Q: The target is the eRF1 domain-containing protein from Hadesarchaea archaeon.
Target sequence: MEELVAGRGLATYGEREIRHSLELGAVELLLISEGIRKNRVTAKCQACGHELRETIEDVEKFKKQLPARECPSCGETRLSLVESKDVVQELLELADQFGAGAEFISTETEEGKQLLLAFKGLAALLRFRPAA
Starting binder, a 70-residue minibinder: NFYWVKHNGEWIEFEADSPEEAKEAYLRFVRENGLEPSPEALMSLALLALIYRILAAARNNPKAFRRRRQ

Computed backbone of the complex, before any changes:
Amino acid sequence: MEELVAGRGLATYGEREIRHSLELGAVELLLISEGIRKNRVTAKCQACGHELRETIEDVEKFKKQLPARECPSCGETRLSLVESKDVVQELLELADQFGAGAEFISTETEEGKQLLLAFKGLAALLRFRPAA
Amino acid sequence: NFYWVKHNGEWIEFEADSPEEAKEAYLRFVRENGLEPSPEALMSLALLALIYRILAAARNNPKAFRRRRQ
Repeated sequence: MEELVAGRGLATYGEREIRHSLELGAVELLLISEGIRKNRVTAKCQACGHELRETIEDVEKFKKQLPARECPSCGETRLSLVESKDVVQELLELADQFGAGAEFISTETEEGKQLLLAFKGLAALLRFRPAA
Repeated sequence: NFYWVKHNGEWIEFEADSPEEAKEAYLRFVRENGLEPSPEALMSLALLALIYRILAAARNNPKAFRRRRQ
């Protein structure tokens, strides 16, 4: 119950703004849709060393497409996956580190669907404004 | 209670008892000053109202929402 009551009417959305707010200790409660799939991947060209970074939903699909994909720097088809990070897991780790609560929101309700569709599945109640 | 609304990149504070009352105060503010409501402000108010509805619904129907406690 106590975690259901916000002390102030202040909220934000968007991964970048939420990450910033988490790192400042400004987040009281992080809301995460159960329907969000978000992975940050890094591929590296074996021919020229160029790194390609993308945020995607499906790592396995990305991996399957990678052998035919041309390096944007040199044109060779030598890209290989070198890193994959679950964005939701990263945000949960930041929330734990900086003392924010976290709640997963089902997509079975109209409200849960709206969080996913209108706010891309991420929102936060804030303790204070993270920037003036 | 105080609600913060982001209007064209700036945070504005409104005293209100709910997100719905804050929306009314914001719309009155823009009307009285001859302004147009900003998309940012409307989104901020929609987000606040949505968050409060999510939290209220979780209280009344916990199986519709999954929560993580530490």
All structures and binding effects discussed here are computed predictions, not laboratory measurements. With the starting design as the template, the first variant changes leucine 50 to serine and isoleucine 54 to leucine, both on the binder's second helix. Is it predicted to bind the target more strongly?

A: No, it is predicted to bind more weakly. The template's Leu50 lies against the target's Glu111, Gln114, Leu115 and Phe119, whereas Ser50 keeps only a hydrogen bond to Gln114. Leu54 still meets the target's Ile105 and Glu111 but loses Leu31. The small, polar serine probably gives up useful nonpolar contact, though the two changes are not separated here. The template stays as it was.

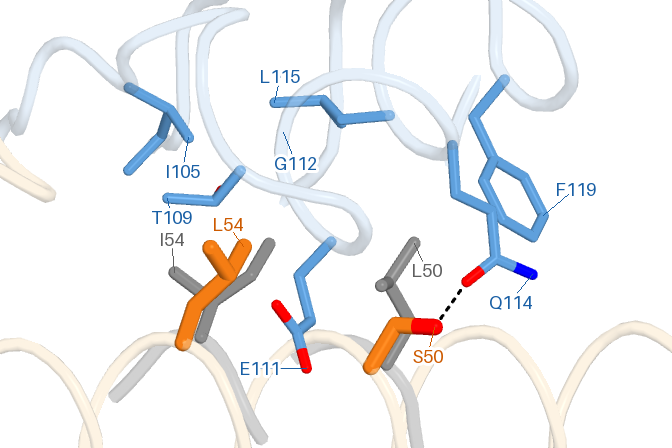
Leucine 50 to serine and isoleucine 54 to leucine near the target's Glu111, Gln114, Leu115 and Phe119, with the old side chains gray, the new ones orange and the target's residues blue. Throughout, dashed lines are the polar contacts of just the one model drawn; the text counts only contacts that most of the models share.

Q: Next come four changes together: leucine 47 to methionine, leucine 48 to tyrosine and leucine 50 to phenylalanine on the second helix, and alanine 64 to valine in the loop after it. Does this binder attach to the target better than before?

A: No, it is predicted to attach far less well. In the template, Leu47 sits among the target's Ala11, Thr12, Tyr13 and Phe119, Leu48 covers Gly9, Leu10 and Ala11, and Ala64 lightly touches Ser106 and Thr109. The variant's placement on the target is too uncertain to compare contacts, so none of the four can be singled out. The template is unchanged.

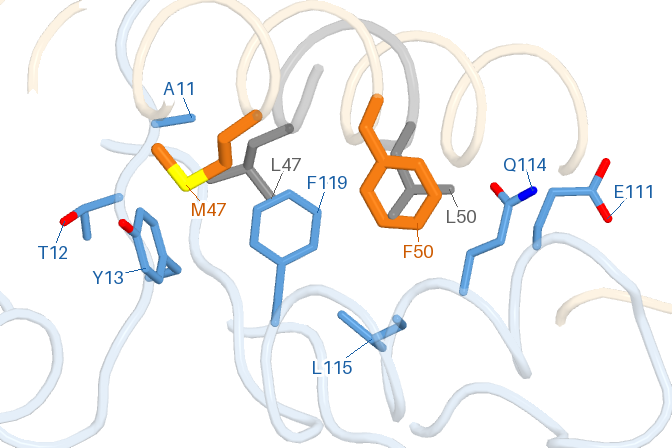
Leucine 47 to methionine and leucine 50 to phenylalanine, near the target's Tyr13, Gln114, Leu115 and Phe119.

Q: True or false: leucine 47 to phenylalanine, together with arginine 59 to valine, makes the binder a weaker binder of the target?

A: True, it is predicted to become weaker. Leu47 fills a largely nonpolar spot formed by the target's Ala11, Thr12, Tyr13 and Phe119. Arg59, further along the same helix, makes only slight contact with the target's Leu4. The model gives no reliable position for the new side chains, so the contacts don't explain the loss or divide it between the changes. Both are dropped.

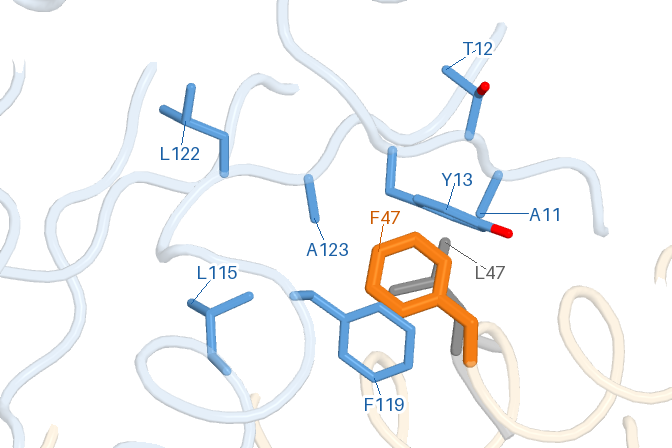
Leucine 47 to phenylalanine, near the target's Ala11, Tyr13, Phe119 and Ala123.

Q: Now the first strand: tryptophan 4 to arginine, with lysine 6 to arginine. Is binding tightened or loosened?

A: Tightened, according to the prediction. Trp4 lies on the target's Leu10 and Arg129, and its backbone hydrogen-bonds with Gly9. Arg4 keeps that backbone bond, adds a side-chain hydrogen bond to the backbone of the target's Arg8, and rests on Arg8, Gly9 and Leu10. The added hydrogen bond may outweigh having a like charge near Arg129. Residue 6 has no steady target contact before or after. Both arginines enter the new template.

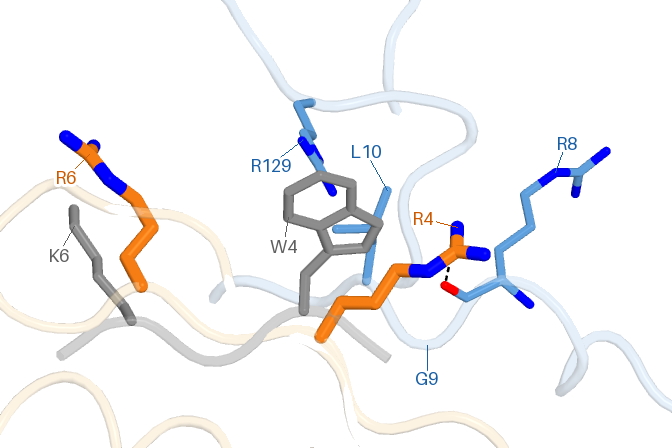
Tryptophan 4 to arginine and lysine 6 to arginine, near the target's Arg8, Gly9, Leu10 and Arg129.

Q: Suppose arginine 4 goes back to tryptophan while Arg6 stays. Is that variant predicted to bind more strongly?

A: No, it is predicted to bind more weakly. Trp4 recovers its contact with the target's Arg129 but gives up the side-chain hydrogen bond to Arg8's backbone. Elsewhere, the binder's Ile51 loses the target's Leu125. Because this is a single change, it shows that arginine is favored at position 4 in this template, perhaps for that hydrogen bond. Arg4 stays.

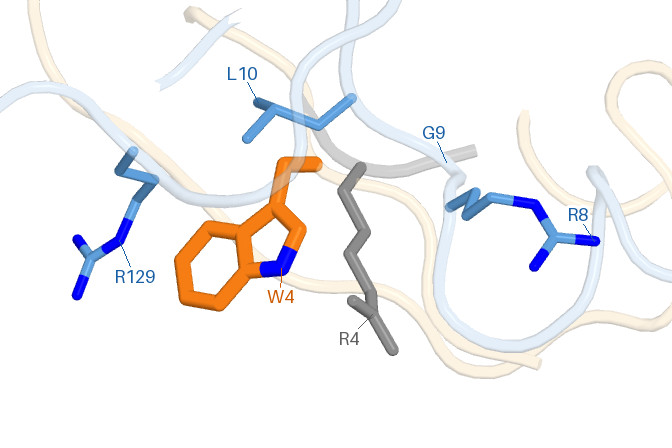
Arginine 4 to tryptophan, near the target's Arg8, Gly9, Leu10 and Arg129.

Q: After leucine 47 to tryptophan, on its own, does the binder attach to the target better than before?

A: No, the prediction is that it attaches far less well. Leu47 touches the target's Ala11, Thr12, Tyr13 and Phe119, and no trustworthy placement emerges once tryptophan replaces it. A plausible reading is that the much larger side chain doesn't fit the space leucine occupies. Leu47 is retained.

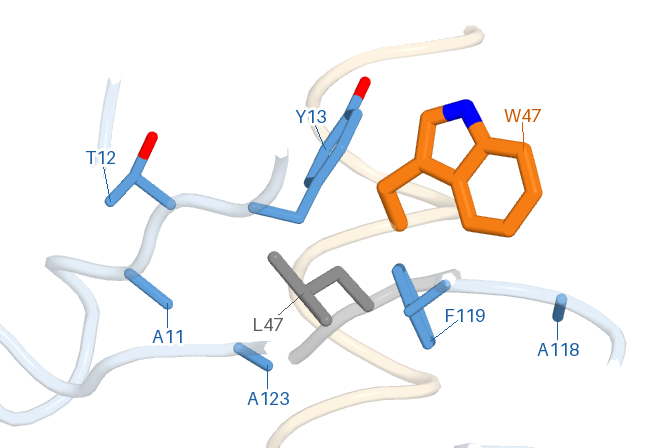
Leucine 47 to tryptophan, near the target's Ala11, Thr12, Tyr13 and Phe119.

Q: True or false: serine 44 to isoleucine, on the second helix, plus alanine 64 to isoleucine, in the loop, makes a weaker binder?

A: False, it is predicted to become a stronger binder. Ser44 has no lasting contact with the target, while Ile44 lightly touches Ala11 and Tyr13. Residue 64 keeps its backbone hydrogen bond with the target's Ser106, and its new side chain also reaches Thr109. More nonpolar surface at the edges of the interface may help, but the two changes are not tested apart. Both join the template.

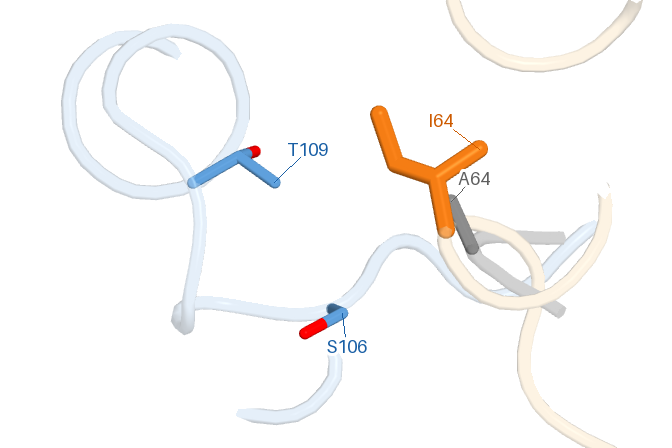
Alanine 64 to isoleucine, near the target's Ser106 and Thr109.

Q: With leucine 48 to tyrosine on the helix and arginine 68 to glutamine near the binder's end, is binding tightened or loosened?

A: Loosened, and by a large margin, in the prediction. Tyr48 still covers the target's Gly9, Leu10 and Ala11, and even adds a side-chain hydrogen bond to Gly9's backbone. Yet the binder's Trp11 loses Leu10 and Arg129, and Arg4 loses its backbone bond with Gly9. Gln68 also drops Arg68's contact with Phe104. The bulkier tyrosine may disturb its neighbors, though the pair leaves this open. Neither change is kept.

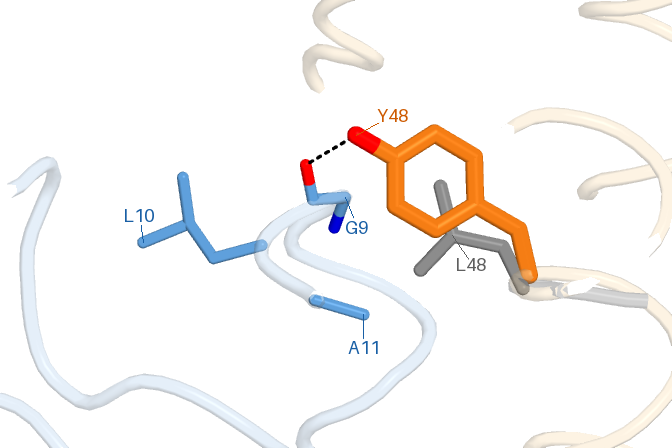
Leucine 48 to tyrosine, near the target's Gly9, Leu10 and Ala11.

Q: Arginine 4 to isoleucine is paired with leucine 47 to phenylalanine. Is this variant predicted to bind more strongly?

A: No, it is predicted to bind much more weakly. Isoleucine cannot make the side-chain hydrogen bond that Arg4 offers the backbone of the target's Arg8. Leu47, which now also meets Ala123, is replaced by a larger aromatic ring. The modelled position is too unsure to show what either new residue does, so the blame stays shared. The template keeps Arg4 and Leu47.

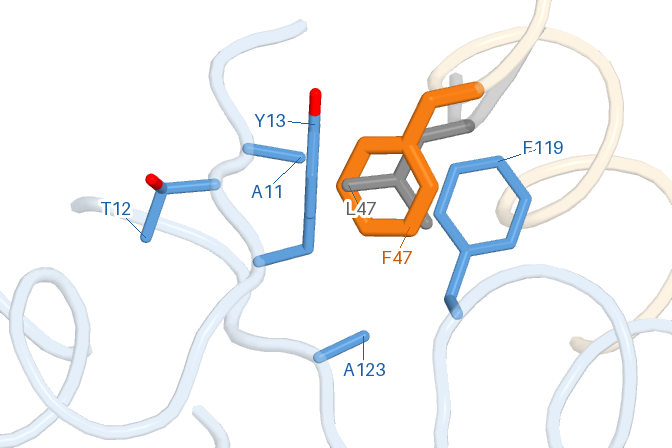
Leucine 47 to phenylalanine, near the target's Ala11, Tyr13, Phe119 and Ala123.

Q: After arginine 66 to lysine, in the loop following the helix, does the binder attach better than before?

A: No, about as before, by prediction. Arg66 forms salt bridges with the target's Glu34 and Glu108 and lies on Glu34, Phe104 and Ser106. Lys66 keeps contact with Glu34 and Ser106 and the backbone hydrogen bond with Phe104, but not the salt bridges. The retained positive charge near acidic residues may soften that loss. Arg66 remains in the template.

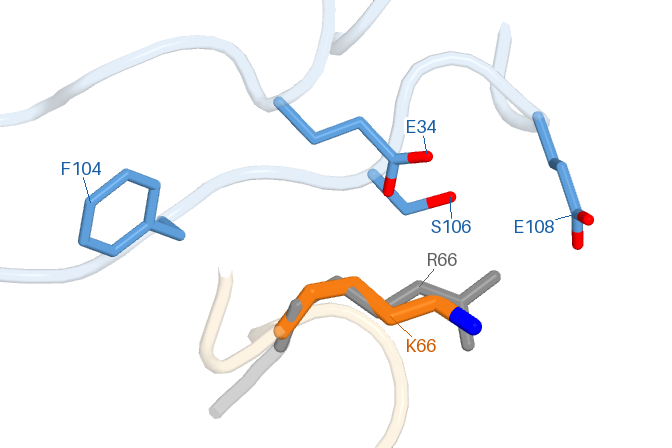
Arginine 66 to lysine, near the target's Glu34, Phe104, Ser106 and Glu108.

Q: True or false: leucine 55 to phenylalanine, on the second helix, makes the binder a weaker one?

A: False, it is predicted to become stronger. Leu55 only grazes the target's Val5, Leu29 and Leu125, while Phe55 settles against Met1 and Leu29. Nearby, the binder's Ile44 gains Tyr13 and Ile51 gains Val5, though Ile54 loses Leu31. The larger nonpolar side chain probably covers this greasy patch better. As the only change, it earns the credit, and Phe55 joins the template.

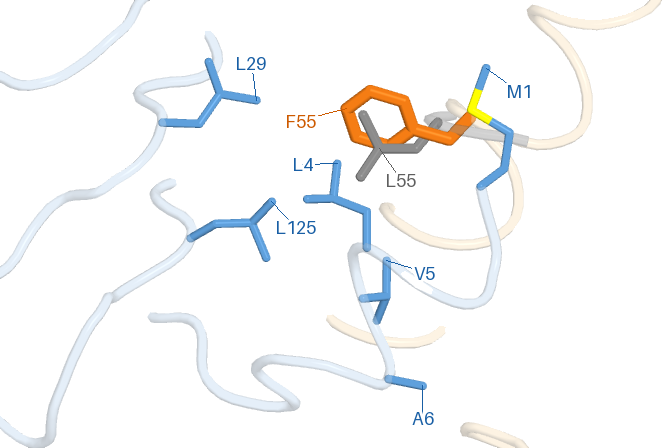
Leucine 55 to phenylalanine, near the target's Met1, Val5, Leu29 and Leu125.

Q: Tryptophan 11 to isoleucine, on the second strand, comes with isoleucine 64 to leucine. Is binding tightened or loosened?

A: Loosened, with a large predicted drop. Trp11 spans the target's Leu10, Arg129 and Pro130, but Ile11 reaches only Arg129. Leu64 keeps both the contact with Thr109 and the backbone bond with Ser106. The binder's Arg6 also loses a salt bridge with Glu17. The contacts point toward the smaller side chain at 11 as the likelier problem, without proving it. Trp11 and Ile64 stay.

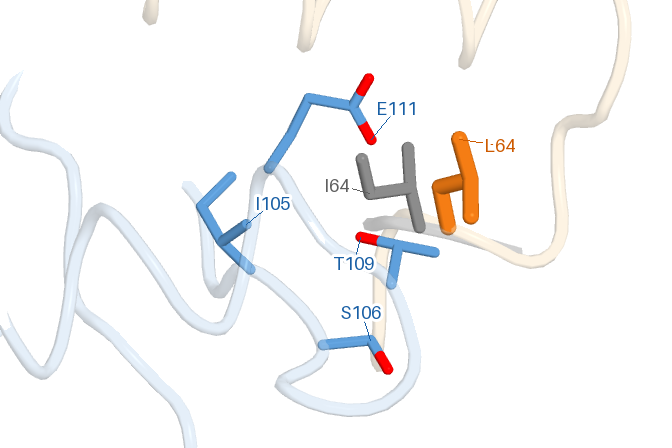
Isoleucine 64 to leucine, near the target's Ile105, Ser106 and Thr109.

Q: Is the variant with leucine 50 to threonine alone predicted to bind more strongly?

A: No, it is predicted to bind more weakly. Leu50 touches the target's Glu111, Gln114, Leu115 and Phe119, and Thr50 holds on to Gln114 only. The binder's Arg53 also loses its hydrogen bond to Gln114. With no other change involved, the loss belongs to position 50, where threonine likely offers too little nonpolar surface. Leu50 is kept.

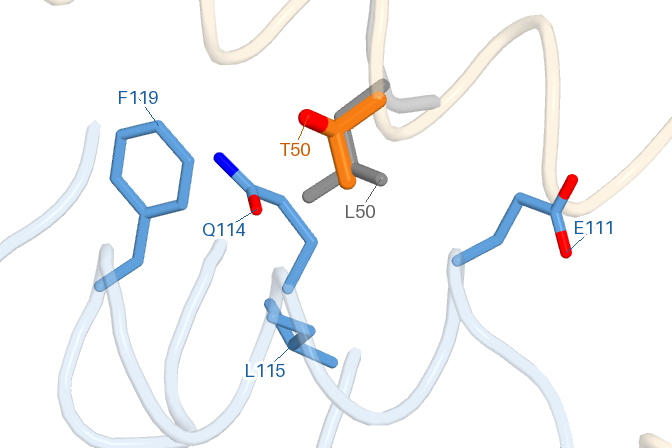
Leucine 50 to threonine, near the target's Glu111, Gln114, Leu115 and Phe119.

Q: Four changes arrive together: phenylalanine 2 to glutamine on the first strand, and leucine 47 to asparagine, leucine 50 to glutamate and arginine 53 to histidine on the helix. Does the binder attach better?

A: No, it is predicted to attach far less well. Phe2 only brushes the target's Ala6, Arg8 and Gly9, and Arg53 hydrogen-bonds to Gln114, but Leu47 and Leu50 are central nonpolar contacts. Polar or charged groups probably suit those two places poorly. No dependable pose is available to confirm this or to separate the four. The template is unchanged.

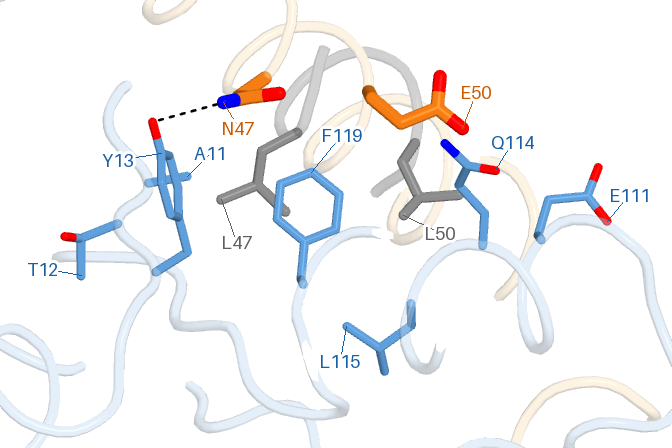
Leucine 47 to asparagine and leucine 50 to glutamate, near the target's Tyr13, Glu111, Leu115 and Phe119.

Q: True or false: phenylalanine 2 to proline, arginine 4 to tryptophan, leucine 45 to alanine and asparagine 60 to histidine together make a weaker binder?

A: False, the prediction is a stronger binder. Pro2 lightly touches only the target's Gly9. Trp4 keeps the backbone bond with Gly9 and regains Arg129, but loses the side-chain bond to Arg8's backbone. Residues 45 and 60, on the helix, have no steady target contact before or after. Since arginine 4 to tryptophan does worse alone, its effect seems to depend on its surroundings, and the contacts don't reveal which change helps. All four enter the template.

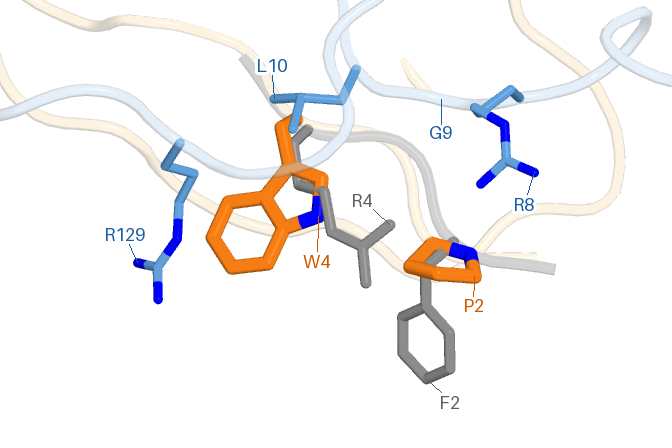
Phenylalanine 2 to proline and arginine 4 to tryptophan, near the target's Arg8, Gly9, Leu10 and Arg129.

Q: Next are proline 2 to phenylalanine, tyrosine 3 to tryptophan and arginine 6 to alanine on the first strand, plus phenylalanine 55 to methionine on the helix. Is binding tightened or loosened?

A: Loosened, and heavily, as predicted. Trp3 still lies on the target's Gly9, and Phe2 makes only light contact, but Ala6 cannot form Arg6's salt bridge with Glu17. Met55 loses Val5 and Leu125. The unchanged Trp4 also loses its contacts with Gly9, Leu10 and Arg129. Several losses coincide, so no single change can be blamed. None is adopted.

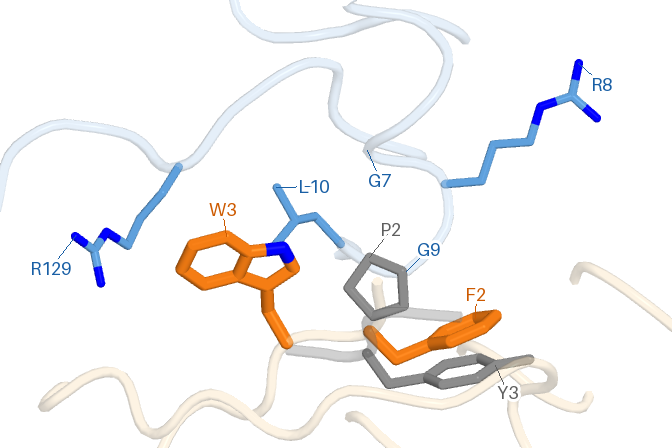
Proline 2 to phenylalanine and tyrosine 3 to tryptophan, near the target's Arg8, Gly9, Leu10 and Arg129.

Q: Is the variant with proline 2 to alanine and glutamate 40 to lysine, at the second helix, predicted to bind more strongly?

A: No, it is predicted to be comparable. Ala2 grazes the target's Gly9 just as Pro2 does. Lys40 gains a salt bridge with Glu17 and lies on Tyr13, which Glu40 barely meets. Opposite charges make that pairing sensible, yet no overall gain appears, and the contacts don't say why. The template keeps Pro2 and Glu40.

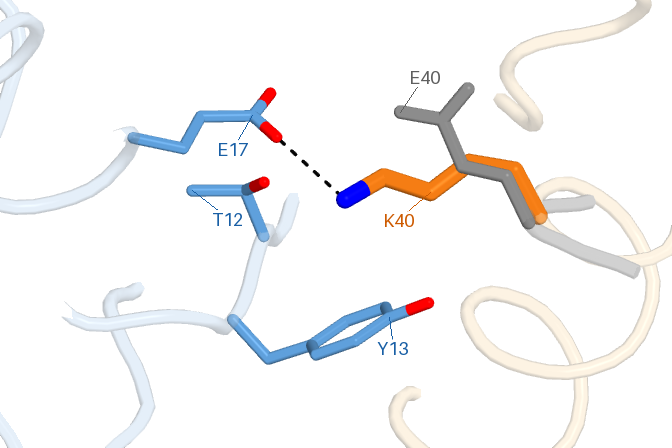
Glutamate 40 to lysine, near the target's Thr12, Tyr13 and Glu17.

Q: After asparagine 1 to glycine and arginine 6 to lysine, does the binder attach better than before?

A: No, about as before, according to the prediction. Asn1 lightly touches the target's Gly7 and Gly9, and Gly1 loses even that. Lys6 preserves the salt bridge with Glu17, as expected of another positively charged side chain. The binder's Trp11 loses Leu126, with no visible cost overall. Asn1 and Arg6 remain.

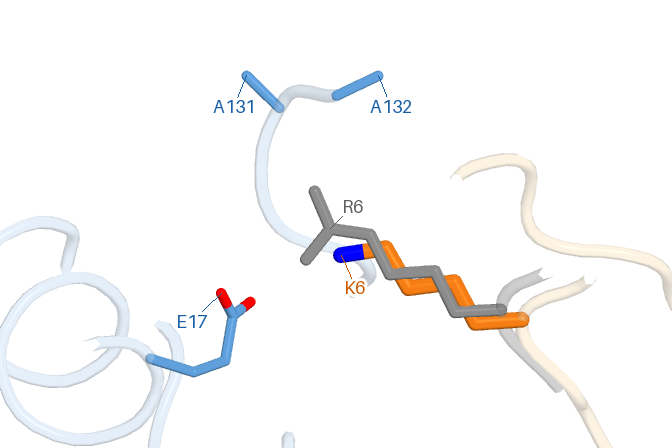
Arginine 6 to lysine, near the target's Glu17, Ala131 and Ala132.

Q: Which design is the overall best?

A: It is the template formed when Pro2, Trp4, Ala45 and His60 came in together. It also carries Arg6, Ile44, Phe55 and Ile64, and is predicted to bind far better than the starting design.
Final binder: NPYWVRHNGEWIEFEADSPEEAKEAYLRFVRENGLEPSPEALMIAALLALIYRIFAAARHNPKIFRRRRQ

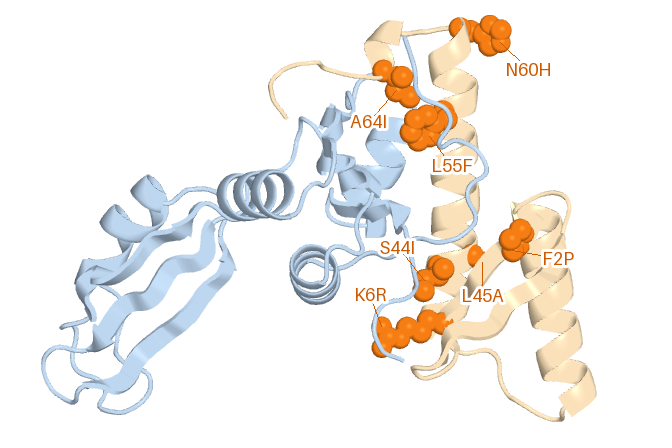
The whole final complex, with the target pale blue, the binder pale orange and the side chains that differ from the start shown as orange spheres.

Q: What, then, does this target want from a binder?

A: The predictions favor a nonpolar helix face with side chains of the right size. Position 47 wants leucine against the target's Ala11, Tyr13 and Phe119: tryptophan fails alone, and phenylalanine, methionine and asparagine fail in combinations. Position 50 also wants leucine, beside Leu115 and Phe119. Threonine alone is worse, and serine, phenylalanine and glutamate appear only in losing sets. Leucine 48 looks worth keeping, since tyrosine appears in two poor combinations. At 55, near Val5 and Leu125, phenylalanine beats leucine directly.

On the strands, tryptophan 11 seems valuable over Leu10, Arg129 and Pro130, though its replacement was never tested alone. Position 4 accepts arginine or tryptophan depending on context. A positive charge suits position 6, facing Glu17, and position 66, near Glu34 and Glu108; in both places lysine and arginine come out about even, though at 6 the swap was paired with a change at position 1. Isoleucines at 44 and 64 are favored as a pair. What to avoid, then, is polar or oversized side chains at 47, loss of nonpolar surface at 50, and, more tentatively, trimming Trp11. An added contact, even a salt bridge, is no guarantee of a better prediction.